Student: The target is a DinB-like domain-containing protein from Bacillaceae, possibly just one domain of it: MDYMDYNEQVRQQLIKSVSSLSDEQLNTWVTEGNWTIAQVLEHLYLIETSIATMIAHTLTYGVSEPVEKKPIHLTIDRSKKVEAPDFARPSDRFFSRHELEEKLHQSRQRLREVAQQANEADLETKSFSHPIFGPLNLKQWVEFVGYHEQRHLLQIEEIKAHLS

The starting minibinder is: SEEVEEPDPEKFDEQIEALMLLFQKDPEILKVFNEVMVGGYTPREAREIFAKYAKNQEELDLVSEVARIMFYLSLH

In silico complex, binder last:
């Protein structure tokens, strides 16, 4: 599963990036109206878990209808990332780093499992729609998790710069 | 409201299962769902569109809630 190499690389960088932070730092608001690092990490968990769920059900129920590959790497660009924030707030509760790392481990394991159990033809011919890109095949959905995580790693680095 | 309920992975799994079964029996609502997902609609506008096609309140609530979740998760 070499198409998950980027996902694993970004996850290693993500965990390294937060490894020196206290639980208090993870849950600190540094810019009014923006997420804490903990909220970003919870968001990554929710996205990965939801995409893995959609992939699993699309493998079972989806129809084979090839779609064009989309420029999903563009999701890394943070210049126009938030369009509807009022229904999109992560939880305000306090999270420990250990709890969030465990959640991220669980969501990654689920993603690996659905990808590993899929045959290559289904990954390339079954799809579901992204609100911006339109239909993505399931292989691109797995890859999207990595690009989306990279976008939020950059966000975390920005927040960290304000903590010091 | 001040309280935001966290997505529950097991509840979401059940919702997607129900949605996929609905799409198998109602290809028209599948087509509408896909068009709405890429149409640039708000969750409220999406629900108004779905109301024209859903056969009952349960179907309307299901497609509307999954679409709302996907807008939230995909736009951040």
């Amino acid at each position: 599963m070499d198409y998950m190499d980027y996902n694993e690389q970004v996850r290693q960088q993500l965990i390294k990036s937060v490894s020196s932070l206290s639980d208090e730092q993870l849950n600190t608001w540094v810019t009014e109206g923006n997420w804490t690092i903990a909220q970003v990490l919870e968001h990554l968990y929710l996205i990965e878990t939801s995409i893995a769920t959609m992939i699993a059900h699309t493998l079972t129920y989806g129809v084979s209808e090839p779609v064009e590959k989309k420029p999903i790497h563009l999701t890394i660009d943070r210049s126009k990332k938030v369009e509807a924030p009022d229904f999109a707030r992560p939880s305000d509760r306090f999270f420990s780093r250990h709890e969030l790392e465990e959640k991220l481990h669980q969501s990654r394991q689920r993603l690996r499992e659905v990808a590993q159990q899929a045959n290559e033809a289904d990954l390339e011919t079954k799809s579901f729609s992204h609100p911006i890109f339109g239909p993505l095949n399931l292989k691109q959905w797995v890859e999207f998790v990595g690009y989306h995580e990279q976008r939020h790693l950059l966000q975390i680095e920005e927040i960290k710069a304000h903590l010091s | 409201s001040e309280e935001v309920e966290e997505p529950d992975p097991e509840k979401f799994d059940e919702q997607i299962e129900a949605l996929m079964l609905l799409f198998q029996k109602d290809p028209e609502i599948l087509k509408v769902f896909n068009e709405v997902m890429v149409g640039g609609y708000t969750p409220r506008e999406a629900r108004e569109i779905f109301a024209k096609y859903a056969k009952n309140q349960e179907e309307l609530d299901l497609v509307s809630e999954v679409a709302r979740i996907m807008f939230y998760l995909s736009l951040h």

How does it sit?

Tutor: The binder's first helix lies along a target helix bearing T53, M54, H57 and Y61. Its fourth helix meets target I47 and the loops around F87 and P131, while its N-terminal loop passes target S91. All structures and binding changes here are computed predictions, unconfirmed by measurement. Each variant is compared with the template, the best design so far.

Student: Is the binder edit V38T neutral as far as binding goes?

Tutor: Yes, it is predicted to be about neutral, so the template stays. In helix 2, valine and the similarly sized threonine both only graze target H130, P131 and G134, which may be why adding a hydroxyl matters little.

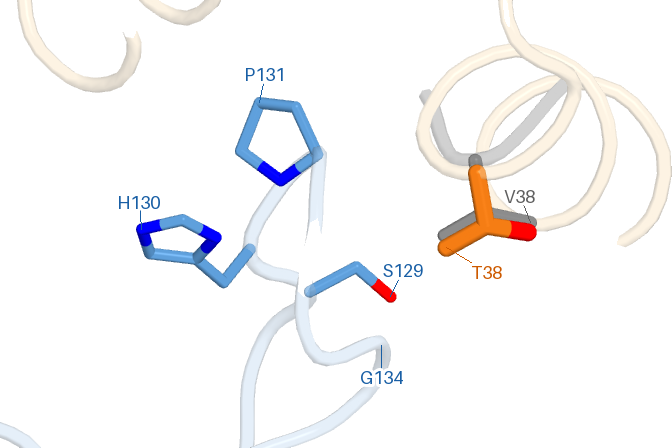
V38T beside target S129, H130, P131 and G134, with the old side chain gray, the new one orange and target residues blue. Dashes in these pictures mark polar contacts in a single prediction; only those that persist from model to model count as bonds in the text.

Student: True or false: E17I changes binding very little.

Tutor: False; predicted binding deteriorates sharply. Binder E17, in helix 1, rests against target H57 and Y61 and hydrogen-bonds to both. Isoleucine's side chain cannot make those bonds, a plausible reason the variant has no reliable placement.

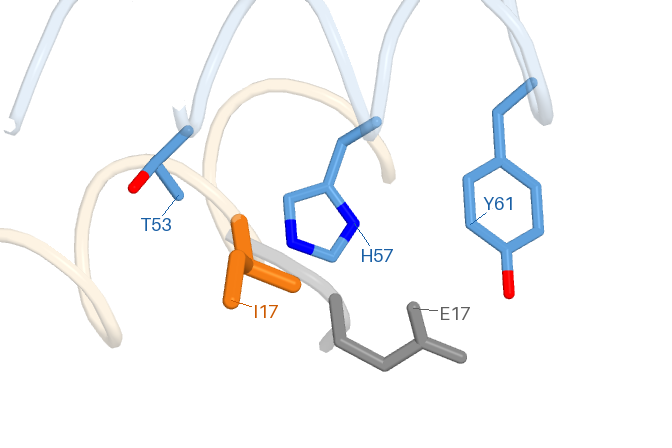
E17I with target T53, H57 and Y61.

Student: Does binding get worse or better with Q24V?

Tutor: Much worse, the prediction says. Binder Q24 leans on target Y61 from helix 1, and with valine the binding arrangement becomes uncertain. A shorter, beta-branched side chain may miss the ring or suit this stretch of helix poorly.

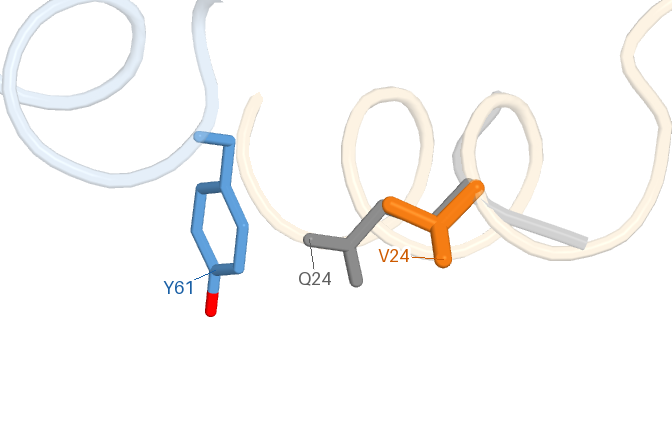
Q24V laid onto the template's pose, beside target Y61.

Student: Should I prioritize E5F when choosing which binders to make?

Tutor: Yes; predicted binding rises greatly, and this becomes the template. Binder E5, in the N-terminal loop, has no lasting contact. Phenylalanine settles against target L46 and A88, the backbones of binder F5 and E3 hydrogen-bond to that of target R89, and binder V4 meets target R89 and S91. The ring probably anchors the loop by covering a nonpolar patch.

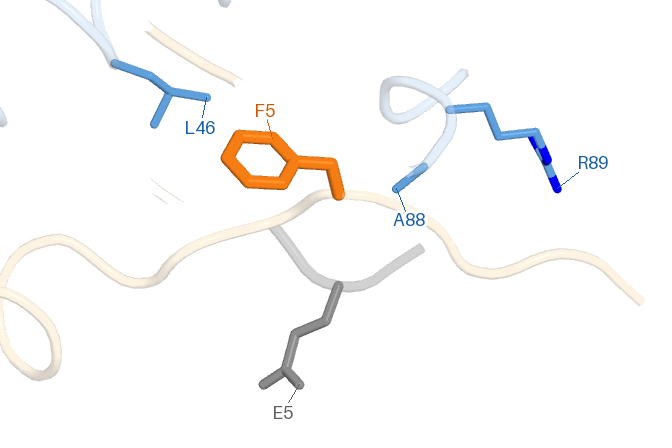
E5F with target L46, A88 and R89, the old binder laid onto the new pose.

Student: Should E6D go into the affinity-maturation round?

Tutor: No; it seems to undermine modelled binding badly. In the same loop, binder E6 touches and hydrogen-bonds to target S91. The shorter aspartate instead forms a salt bridge with target R93 but sits near negatively charged target E42, and binder V4 loses target R89. Repulsion and lost contacts may outweigh the bridge.

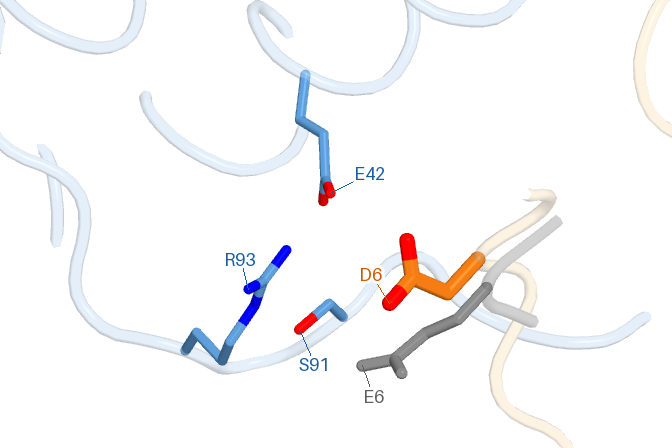
E6D with target E42, S91 and R93.

Student: Is L73T a neutral change?

Tutor: No, it is predicted to be very detrimental. Binder L73, in helix 4, nestles against target L46 and I47, whereas the variant finds no dependable fit. Threonine is presumably too short and polar for these hydrophobic neighbors.

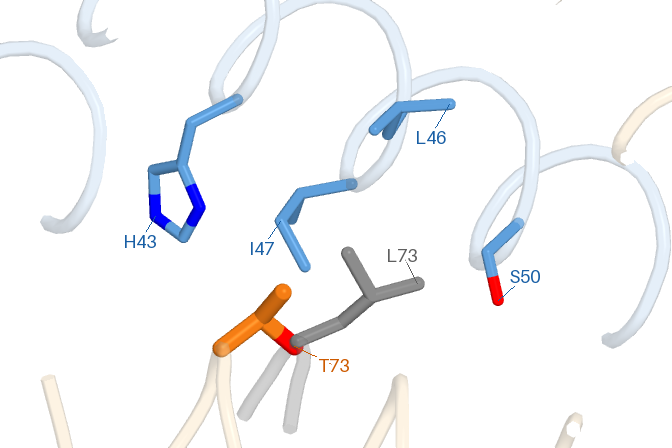
L73T with target H43, L46, I47 and S50.

Student: True or false: compared with the template, F71I changes binding very little.

Tutor: False; computed binding improves, and F71I joins E5F in the template. The phenylalanine in helix 4 presses on target P131, while isoleucine only brushes it. That lighter contact doesn't explain the gain.

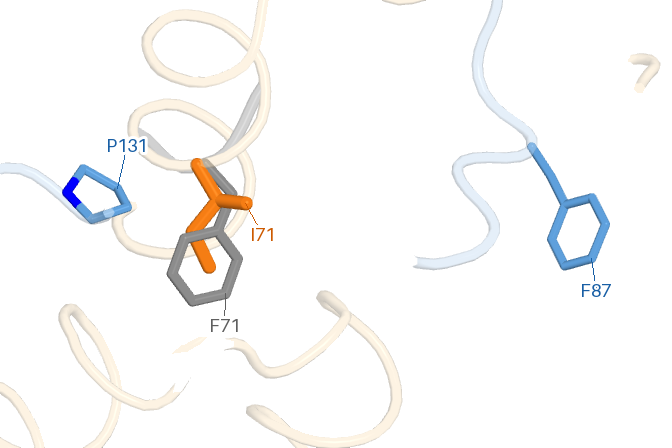
F71I with target F87 and P131.

Student: Can you tell me whether binding gets worse or better with M20L?

Tutor: Far worse, by prediction. Binder M20, in helix 1, spans target H57 and Y61. Leucine keeps only H57, and binder F12 loses target M54. Methionine's longer, flexible chain seems better able to reach both rings.

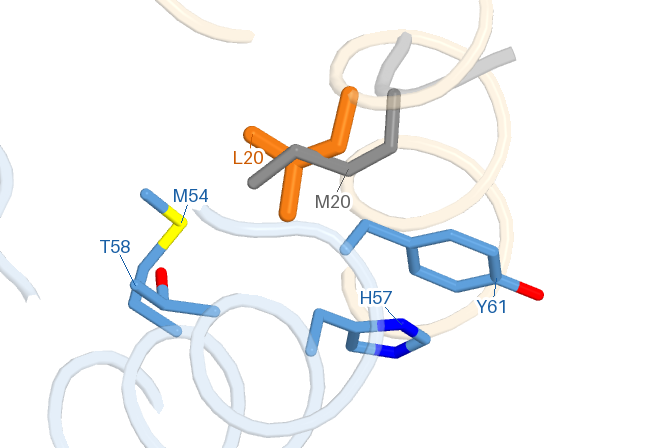
M20L with target M54, H57, T58 and Y61.

Student: Should I prioritize R68K?

Tutor: No particular reason; expected binding is about unchanged, and the template keeps arginine. Binder R68, in helix 4, has no regular partner, while lysine reaches target F87. Elsewhere, binder F5 and I71 gain contacts as M20 and Q24 lose some, so the changes may cancel.

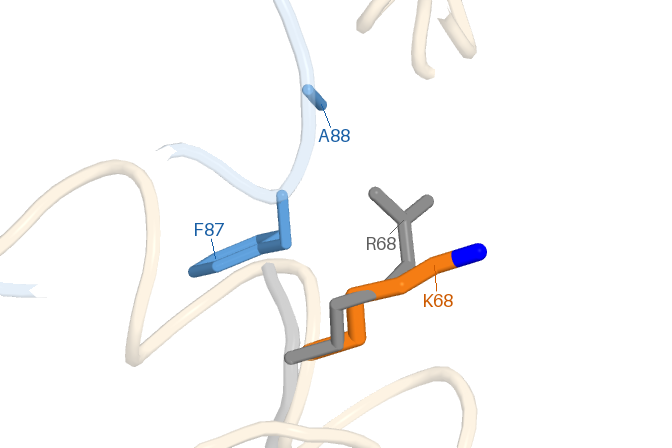
R68K with target F87 and A88.

Student: Should I16Q go into the affinity-maturation round?

Tutor: No; it is predicted to weaken binding severely. Binder I16, in helix 1, fits among target T53, M54 and H57. With glutamine no convincing complex emerges, perhaps because burying a polar amide there is costly.

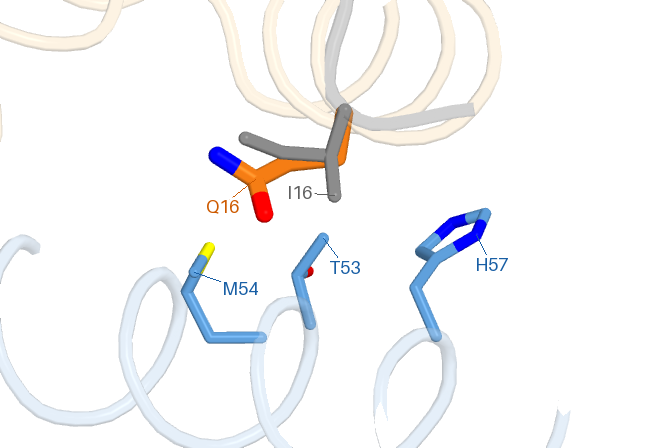
I16Q laid onto the template's pose, with target T53, M54 and H57.

Student: Is T42W neutral for binding?

Tutor: No, it is strongly detrimental in the predictions. Binder T42, in the loop before helix 3, makes no consistent contact in this template. Tryptophan reaches target P85 and F87, and binder H76 gains target A84. These additions don't account for the decline, and they show that more contact need not mean a better design.

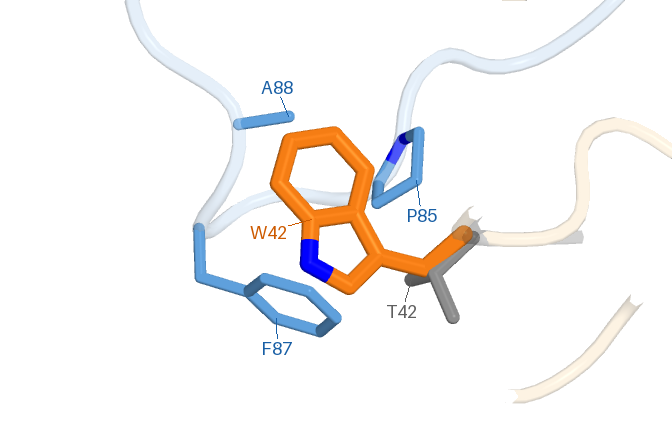
T42W with target P85, F87 and A88, the old binder laid onto the new pose.

Student: True or false: F12L changes binding very little.

Tutor: False; modelled binding deteriorates greatly. Binder F12, in helix 1, covers target S50, T53 and M54, and the leucine variant cannot be placed with confidence. Both residues are hydrophobic, so the ring's breadth probably matters.

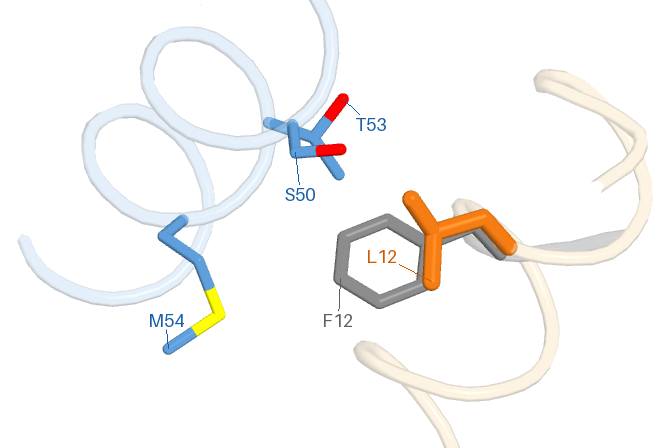
F12L with target S50, T53 and M54.

Student: Is binding worse or better with Y72I?

Tutor: It is expected to be much worse. Binder Y72, in helix 4, lies against target A88. Isoleucine keeps that contact and adds target F87, while binder E6 and H76 also gain contacts. None of this explains the drop, though the aromatic ring may fit this loop better.

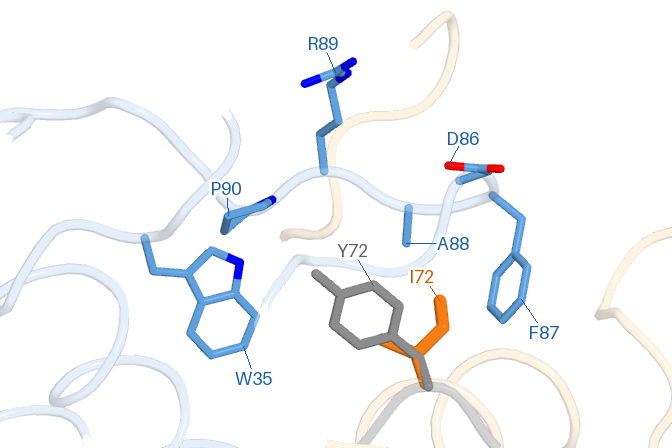
Y72I with target W35 and the loop from D86 to P90.

Student: Should E3Q be a priority to make?

Tutor: No, deprioritize it; predicted binding falls steeply, with no clear docking position. Binder E3, in the N-terminal loop, bonds to target R89 backbone to backbone, which glutamine could also do. Losing the negative charge might matter, but the contacts leave the cause open.

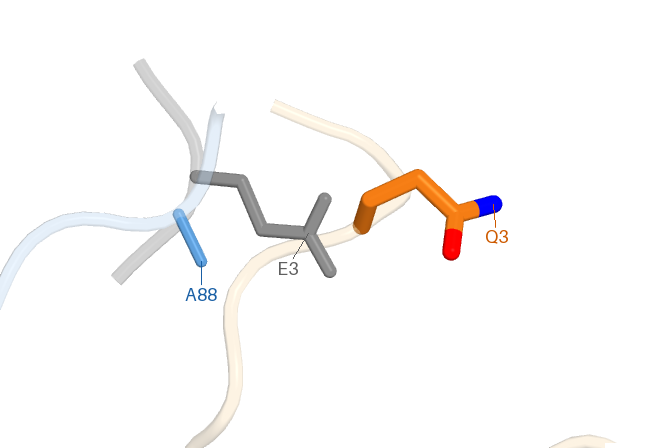
E3Q laid onto the template's pose, near target A88.

Student: Should I16V go into the affinity-maturation round?

Tutor: Yes; it seems to boost computed binding, and it enters the template. Valine is one carbon smaller than isoleucine yet still meets target T53, M54 and H57, while binder Q24 loses target Y61. The contacts give no evident reason for the gain, but alongside I16Q it suggests a site suited to a compact, nonpolar side chain.

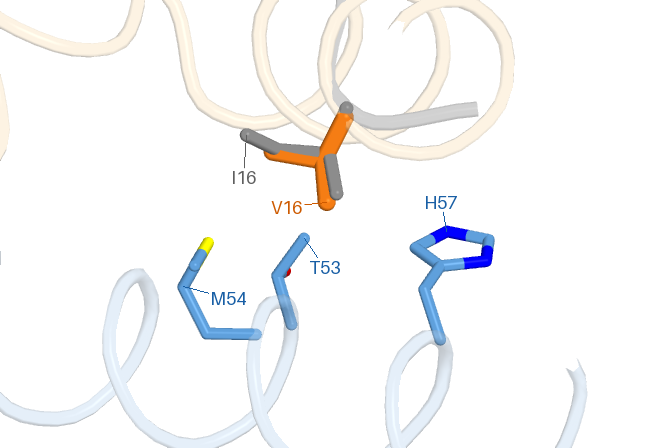
I16V with target T53, M54 and H57.

Student: Is N34M a neutral change as far as binding goes?

Tutor: No, it is predicted to be highly detrimental. Binder N34, in helix 2, only skims target S129, yet the methionine variant has no trustworthy placement. So faint a contact leaves the loss unexplained.

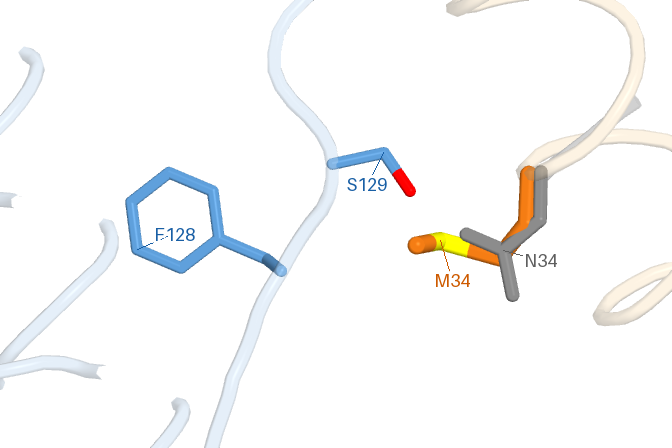
N34M laid onto the template's pose, with target F128 and S129.

Student: Which design ranks best overall?

Tutor: The one carrying E5F, F71I and I16V, which has a confidently modelled interface and far better predicted binding than the start: SEEVFEPDPEKFDEQVEALMLLFQKDPEILKVFNEVMVGGYTPREAREIFAKYAKNQEELDLVSEVARIMIYLSLH

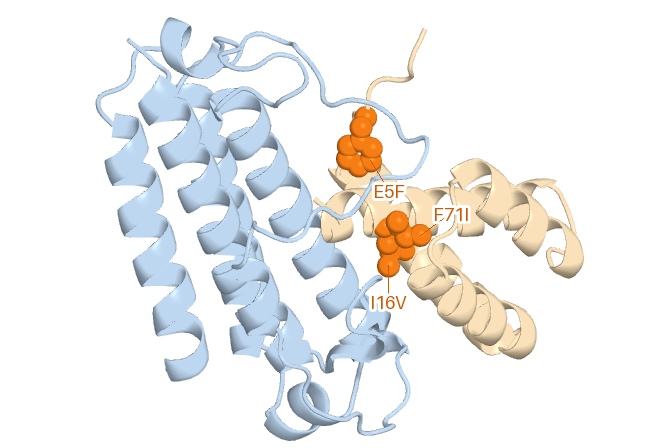
The final complex, with the target pale blue, the binder pale orange and the side chains changed by E5F, I16V and F71I as orange spheres.

Student: What does this target want from a binder?

Tutor: Along the target helix from S50 to Y61, the predictions favor an aromatic ring at binder position 12, a compact nonpolar valine at 16, a hydrogen-bonding glutamate at 17, a long methionine at 20 and glutamine over valine at 24. In the binder's N-terminal loop they favor phenylalanine at 5, backbone pairing with target R89, and glutamates at 3 and 6. In helix 4 they prefer isoleucine at 71, tyrosine at 72 and a hydrophobic leucine at 73, against target L46 and I47. Binder D13 forms a salt bridge with target R110, and binder H76 bonds through its backbone to target R151 and H152, though no variant tests either.

The predictions disfavor polar replacements at binder positions 16 and 73, trading the rings at 12 and 72 for aliphatic side chains, and introducing methionine at 34 or tryptophan at 42. Conservative edits at the peripheral positions 38 and 68 appear to make little difference.